The target was a response regulator from Geobacteraceae.

Target sequence: MDNLSVLLVEDNVDDEWLALRALRKAGMQEVAVVRDGCEAISWLSSAARNVTVLPDLVLLDLKLPKMDGVEVLRKLRSEAATSRLNVVIVSSSEEPHVLATCRSLGVLGCFQKPLTTQSLSSILQLLPGPVEGAVAV

Starting minibinder sequence: SMTIEDYIEDLQHLLDRGGLNSAAAALLREIVRFLEEQKRQGRARFSPEAKERLERLAERFEEEARKNPISKSAKMALAILKELIKELSN

Predicted structure:
């Protein structure tokens, strides 16, 4: 059982509940939740400074208060400490241009809400480093 | 992997959350009661008969839920029911 860590960036309590449900079913035991873009940046900056551990995966909603998800993504990619984070977009409905921008910023994928167990299974398959990643140490 | 009890807890959460019209809520409660009976019988997976009954209940739930603009609770419940049928019938 891998102990993958996930940061969920989601301001809607219902979407959070669905995402946490999917993550629980997948066996994810280390999940942190932040509810706006500024909080996401603050949390990830603290992890990068070794206050906590950087997550293996960021699940990022695009429609967030204070700083939207595209702005969060740009900021993460602009900082050396966070520029290589595995980010997946999970969002309601977005114009193709917005999704294309996210893909140009190196997200692993874009998925439509609600986050389901099936979509989470697909997301986990996108992560670099398989379960036998010990070979790569 | 989720058990029948895990699904009961999820659906009860959505009932407690509210937002379902009365007919849809009644059907979702009937689904929960059906799942509780399956659990009491010690079943980890649905028999073909149980699967068929659950599918009919889920279909009726969807039909009632759509009579008004479909609520977020209803969308969430439908997603969970589809998953439940797929996961526990194999």
């Amino acid at each position: 059982m891998d102990n993958l860590s996930v940061l969920l960036v989601e301001d809607n309590v219902d979407d959070e509940w669905l995402a946490l449900r999917a993550l629980r079913k997948a066996g994810m035991q280390e999940v942190a939740v932040v509810r706006d873009g500024c909080e996401a940046i603050s949390w990830l900056s603290s992890a990068a400074r070794n206050v906590t551990v950087l997550p293996d995966l960021v699940l990022l909603d695009l429609k967030l208060p204070k700083m939207d998800g595209v702005e969060v993504l740009r900021k993460l990619r602009s900082e050396a400490a966070t520029s290589r984070l595995n980010v997946v977009i999970v969002s309601s409905s977005e114009e193709p241009h917005v999704l294309a921008t996210c893909r140009s910023l190196g997200v692993l994928g874009c998925f439509q809400k609600p986050l389901t167990t099936q979509s989470l299974s697909s997301i986990l398959q996108l992560l670099p480093g398989p379960v036998e990643g010990a070979v790569a140490v | 992997s989720m058990t029948i009890e895990d699904y009961i807890e999820d659906l009860q959460h959505l009932l407690d959350r509210g937002g379902l019209n009365s007919a849809a809520a009644a059907l979702l409660r009937e689904i929960v009661r059906f799942l509780e009976e399956q659990k009491r019988q010690g079943r980890a997976r649905f028999s073909p008969e149980a699967k068929e009954r659950l599918e009919r209940l889920a279909e009726r739930f969807e039909e009632e839920a759509r009579k008004n603009p479909i609520s977020k609770s209803a969308k969430m419940a439908l997603a969970i029911l589809k998953e439940l049928i797929k996961e526990l019938s194999n």

All structures, and the effect of every mutation, were inferred from computational predictions rather than measured.

## Variant 1: E83P

E83P, in helix 4 of the starting binder, was predicted to bind far worse. The glutamate had formed a salt bridge with target R21 and had both hydrogen-bonded to and rested against target T117. With proline there, the binder could not be placed reliably on the target. Proline removes the charge and lacks the backbone NH that a helix needs, so either lost contacts or a distorted helix could have been responsible. The starting design remained the baseline.

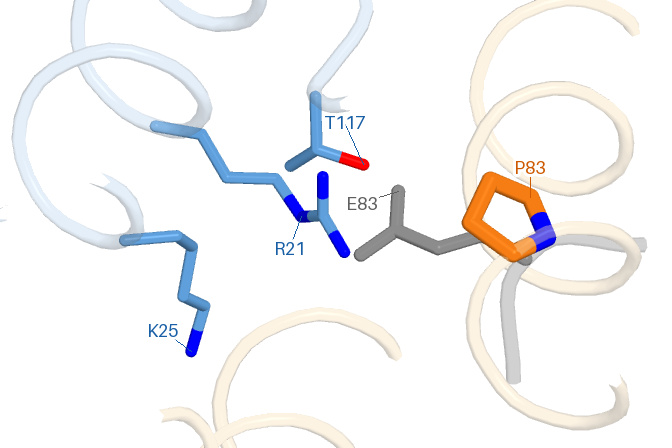
E83P, with the old side chain in gray, the new one in orange, and target R21, K25 and T117 in blue. Only one of the repeated predictions is pictured each time, with dashes for its possible hydrogen bonds; the text goes by what most predictions agree on, which may be fewer bonds.

## Variant 2: S22P/M76R

With S22P/M76R, the modelled interface improved greatly. Binder M76, in helix 4, had lain against target D14, W17 and L18. Arginine gave up W17 but kept the other two, and added a hydrogen bond to target N12 and a salt bridge with target D15. Nearby, binder K75 came to rest on target P114 and binder I80 reached target L18. Binder H13 lost its hydrogen bond to target W17, and binder K72 its packing against target D14.

Arginine plausibly suited this acidic patch because its long stem could pack much as methionine had, while its charged tip engaged the polar groups. Binder position 22, in helix 2, had no consistent contact before or after, although proline can stabilize the start of a helix. The gain could not be divided between the two mutations, and both entered the baseline.

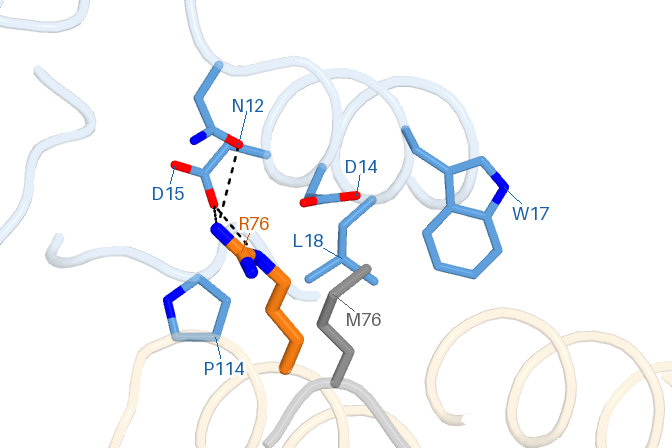
M76R among target N12, D14, D15, W17, L18 and P114.

## Variant 3: F46L

The loop mutation F46L was expected to hurt badly. Binder F46 had made no lasting contact with the target, yet the leucine variant gave no dependable model of the complex. Interface contacts did not explain this, though the aromatic ring may have supported the binder's own fold. F46 was kept.

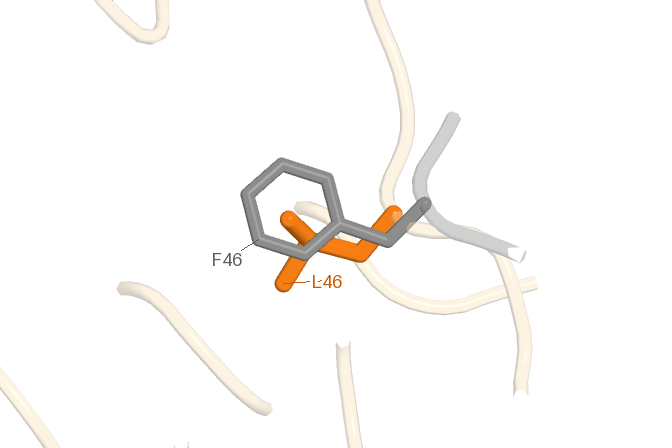
F46L, superimposed on the baseline pose, with no target residue near enough to draw.

## Variant 4: D10F/R76V

The modelled interface deteriorated sharply with D10F/R76V. Binder D10, in helix 1, had sat against target W17 and R21 and formed a salt bridge with the latter, while binder R76 had linked helix 4 to target N12 and D15. Neither hydrophobic replacement could supply those polar interactions, and no convincing binding arrangement emerged. Losing a charge pair on each helix was a likely cause, but their separate costs were unknown. The baseline stayed as it was.

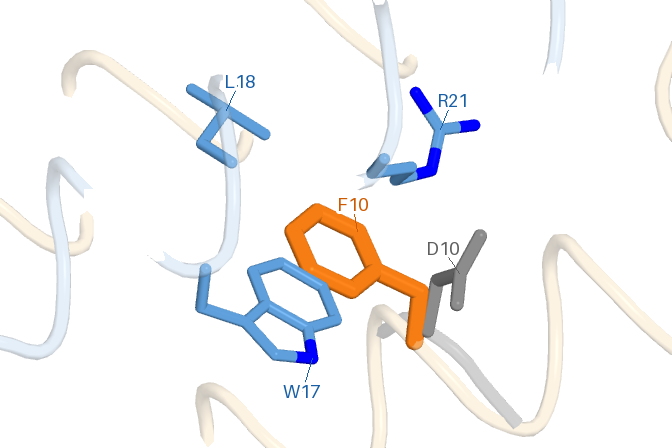
D10F, overlaid on the baseline pose beside target W17, L18 and R21.

## Variant 5: R76K/E83R

R76K/E83R changed two helix 4 residues and was predicted to bind much worse. The binder's position on the target became uncertain. Lysine kept the charge at binder position 76 but lacked the broad guanidinium group of the arginine that had engaged both target N12 and D15. In the baseline, binder E83 paired with target R21 and K25, so an arginine there would have faced two like charges. Repulsion was plausible, although the lysine might also have contributed. Neither mutation was retained.

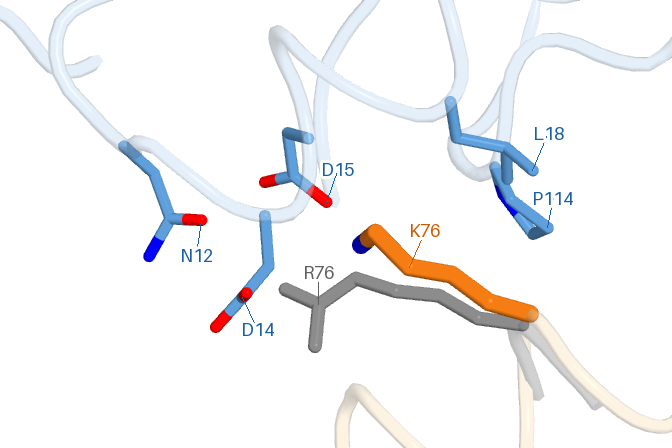
R76K, placed on the baseline pose with target N12, D14, D15, L18 and P114.

## Variant 6: A79L/I80A

The adjacent helix 4 mutations A79L/I80A were expected to hurt severely. Binder A79 had only grazed target P114 and T116, whereas binder I80 had nestled against target W17, L18 and R21. The variant yielded no trustworthy pose. Shortening the isoleucine probably removed hydrophobic packing, and the new leucine may have crowded its neighbours, but the two effects could not be separated. Both mutations were dropped.

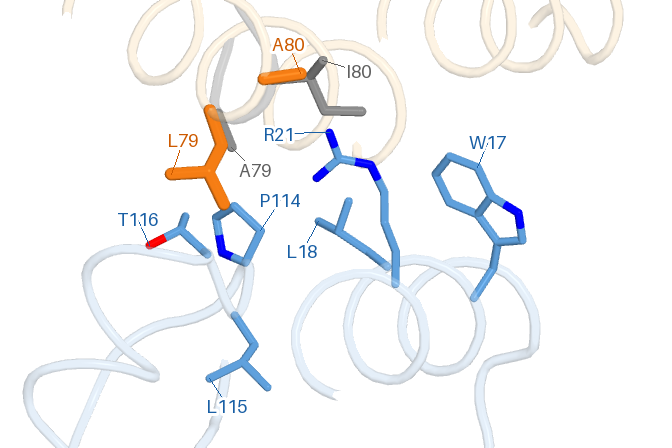
A79L/I80A, superimposed on the baseline pose near target W17, L18, R21, P114, L115 and T116.

## Variant 7: R17K

R17K, in helix 1, made the modelled interface deteriorate greatly. Binder R17 had leaned on target D14 and formed a salt bridge with it. Lysine preserved the charge, yet the complex could no longer be modelled with confidence. This suggested that arginine's longer reach, or its ability to offer a carboxylate two hydrogen bonds, mattered here. The baseline kept its arginine.

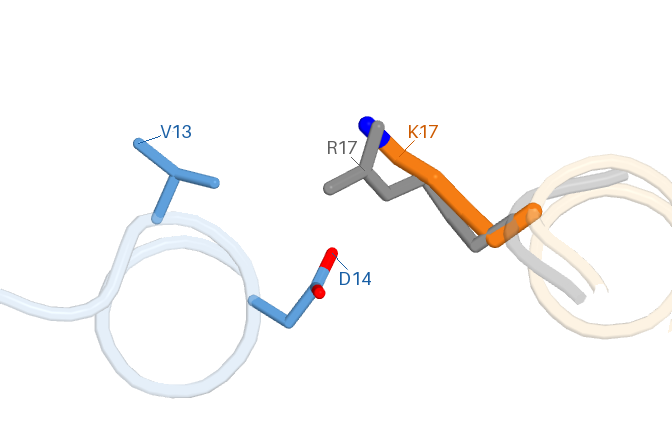
R17K, overlaid on the baseline pose next to target V13 and D14.

## Variant 8: D10G/E83V

Far worse binding was predicted for D10G/E83V. Binder D10 and E83 had converged on target R21 from helices 1 and 4, with E83 also engaging target K25 and T117. Without them, no well-defined placement was found. The likely cost was the loss of both acidic partners for target R21, and glycine may also have loosened helix 1. The pair was not carried forward.

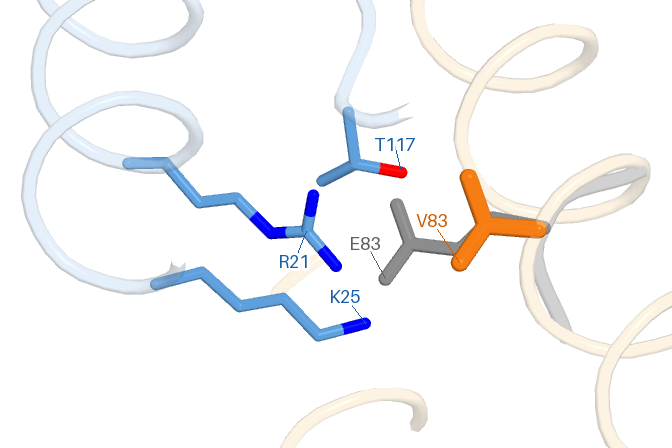
E83V, set onto the baseline pose with target R21, K25 and T117.

## Variant 9: E83Q

E83Q was expected to hurt. Glutamine kept the hydrogen bond to target T117, added one to T116 and touched Q118, but the salt bridges with target R21 and K25 disappeared. The binder's N-terminal end gained contacts: the S1 backbone with target K25, M2 with target T117, and D6 with target R21. Meanwhile, binder D10 and L14 came off target W17, and binder K75 left target P114. Because glutamine is close to glutamate in size, the result pointed to a role for the negative charge. E83 stayed in the baseline.

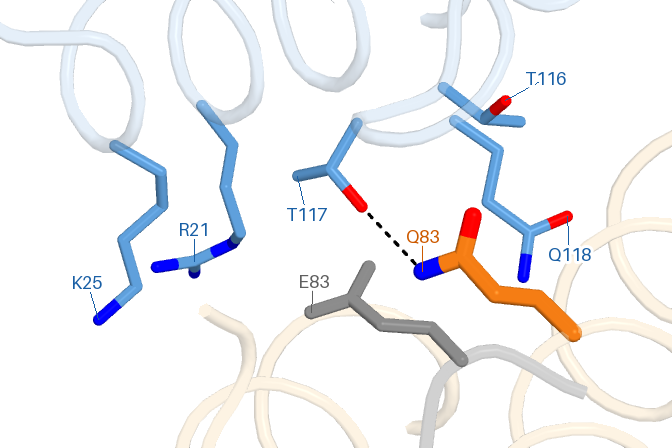
E83Q with target R21, K25, T116, T117 and Q118.

## Variant 10: R76F

The modelled interface deteriorated markedly with R76F. The ring lay against target D14, L18 and P114, but could not reproduce arginine's hydrogen bond to target N12 or its salt bridge with target D15. Binder K72 took over both interactions, while binder I80 lost touch with target L18. That substitution evidently did not compensate, suggesting that position 76 was better served by a residue that both packed and made the polar bonds itself. R76 was retained.

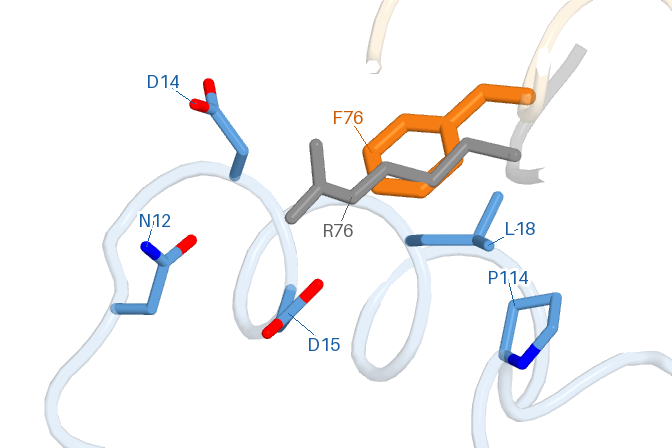
R76F beside target N12, D14, D15, L18 and P114.

## Variant 11: E83W

The E83W variant was predicted to bind far worse. Tryptophan rested on target Q118, giving up the glutamate's interactions with target R21, K25 and T117, and the binder shifted. In the new pose, binder D6 formed salt bridges with target R21 and K25, and binder E9 touched target R21. However, binder M2 left target K25, and binder D10 and L14 left target W17. The bulky, uncharged ring seemed to favor an arrangement that restored charge pairing at the expense of packing. The baseline was unchanged.

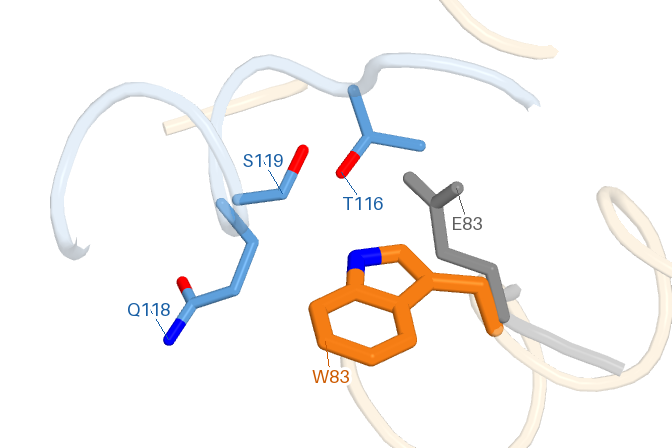
E83W near target T116, Q118 and S119, with the baseline binder superimposed on the new pose.

## Variant 12: A24L

A24L, in helix 2 of the binder, was expected to help. Neither alanine nor leucine made a persistent contact with the target, so contacts did not account for the gain. The larger side chain may have improved packing within the binder and steadied its binding face. A24L joined S22P/M76R in the baseline.

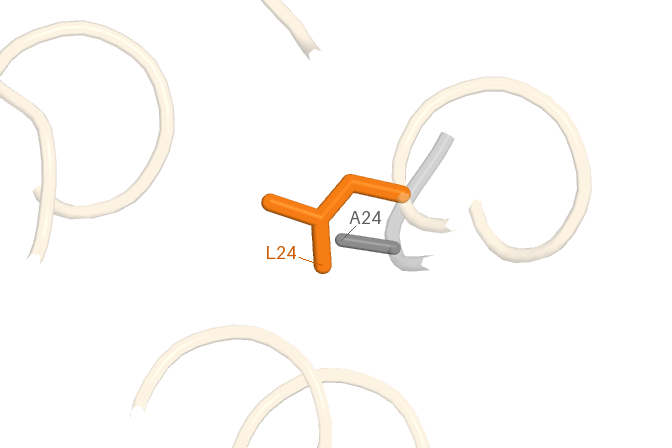
A24L, with no target residue close enough to be shown.

## Variant 13: R76V/I80M

Against the updated baseline, R76V/I80M was predicted to bind much worse. No reliable complex was obtained. Valine was short and nonpolar, unable to replace the bonds from binder R76 to target N12 and D15. Methionine kept binder position 80 hydrophobic, but changed the shape presented to target W17, L18 and R21. Given R76F, losing the arginine might have been enough, so I80M could not be judged alone. Both were discarded.

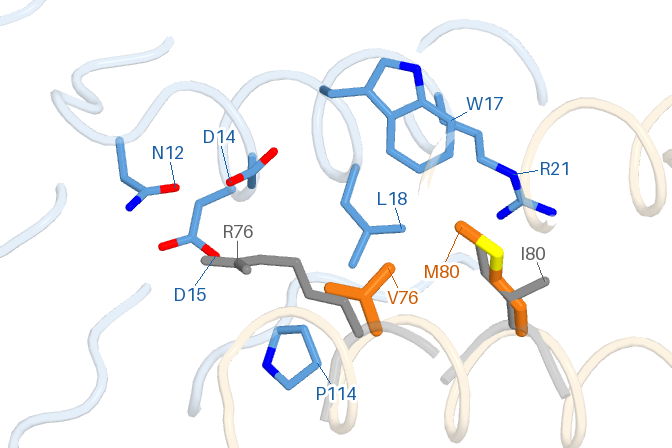
R76V/I80M, overlaid on the baseline pose with target N12, D14, D15, W17, L18, R21 and P114.

## Variant 14: D10E/E83D

With D10E/E83D, the modelled interface deteriorated severely. In this baseline, binder D10 contacted target W17 and paired with target R21, while binder E83 paired with target R21 and K25 and lay against K25 and T117. The mutations kept both charges, lengthening one side chain and shortening the other by a methylene, yet the binding pose became uncertain. Carboxylate placement therefore appeared to matter at one or both positions. Neither mutation was adopted.

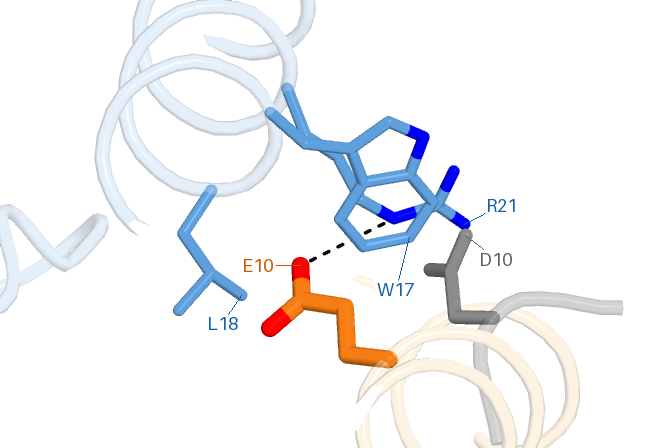
D10E with target W17, L18 and R21.

## Variant 15: E83D/E87N

E83D/E87N, toward the end of helix 4, was expected to hurt greatly. Binder E83 and E87, a helical turn apart, had both formed salt bridges with target K25. Shortening one and neutralizing the other may have left that lysine without a partner, although the variant's pose was too uncertain to show this. The baseline kept both glutamates.

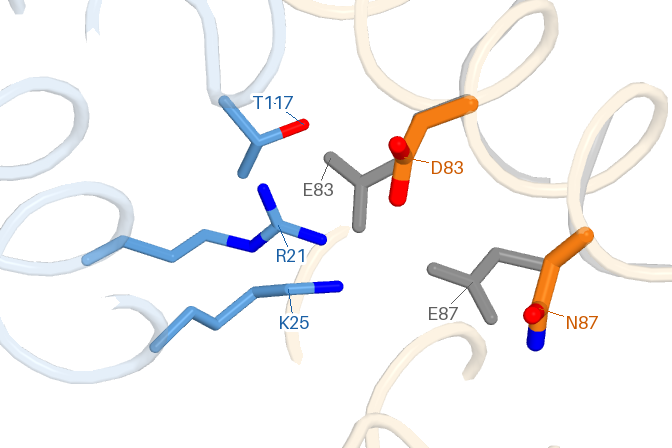
E83D/E87N, superimposed on the baseline pose beside target R21, K25 and T117.

## Variant 16: E83D

On its own, E83D was predicted to bind far worse. Aspartate kept the salt bridge with target R21 and made a hydrogen bond to target T117, but lost the salt bridge with target K25 and the packing against K25 and T117. Glutamate's extra methylene apparently let it span both basic residues. This mutation could thus have accounted for much of the loss in the previous two variants, leaving the effects of D10E and E87N unresolved. It was not kept.

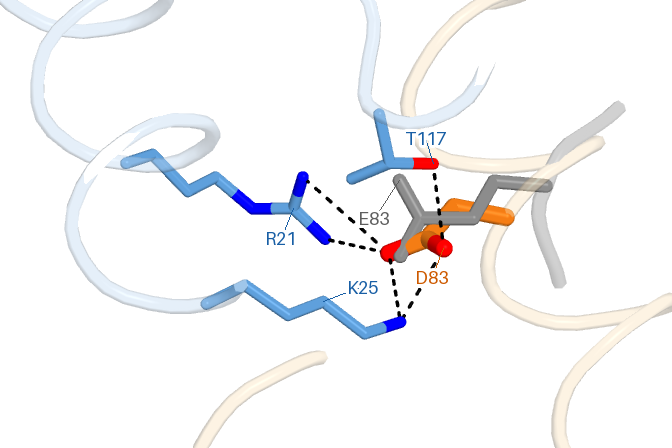
E83D with target R21, K25 and T117.

## Final design

The best design was variant 12, carrying S22P/A24L/M76R. It was predicted to bind far better than the starting design, and its interface was modelled with confidence.

Final sequence: SMTIEDYIEDLQHLLDRGGLNPALAALLREIVRFLEEQKRQGRARFSPEAKERLERLAERFEEEARKNPISKSAKRALAILKELIKELSN

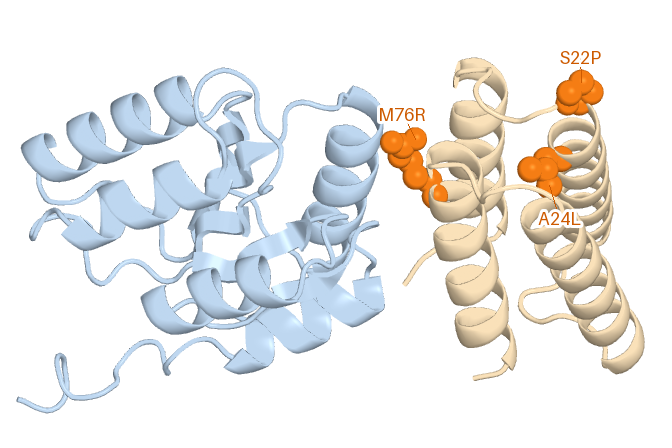
The final complex, with the target in pale blue, the binder in pale orange and the S22P/A24L/M76R side chains as orange spheres.

## What the predictions favored

The predictions favored a binder that covered target W17 and L18 and matched the charges on either side. At the target's acidic patch, they preferred arginine at binder position 76, reaching target N12 and D15, and at binder position 17, pairing with target D14. In the middle, binder I80 and L14 supplied hydrophobic packing and binder H13 hydrogen-bonded to target W17, although none of these was tested alone. At the basic patch, binder position 83 needed both the charge and the length of glutamate to engage target R21 and K25. The binder's acidic D10 and E87 added salt bridges there, but were changed only alongside other mutations.

The changes to avoid were lysine at binder position 17, phenylalanine at 76, and a shorter, neutral, bulky or helix-breaking residue at 83. Preserving charge alone was not enough at either 17 or 83. Away from the interface, the predictions favored keeping binder F46 and placing leucine at 24, possibly to support the fold, while proline at 22 was carried along without a separate test.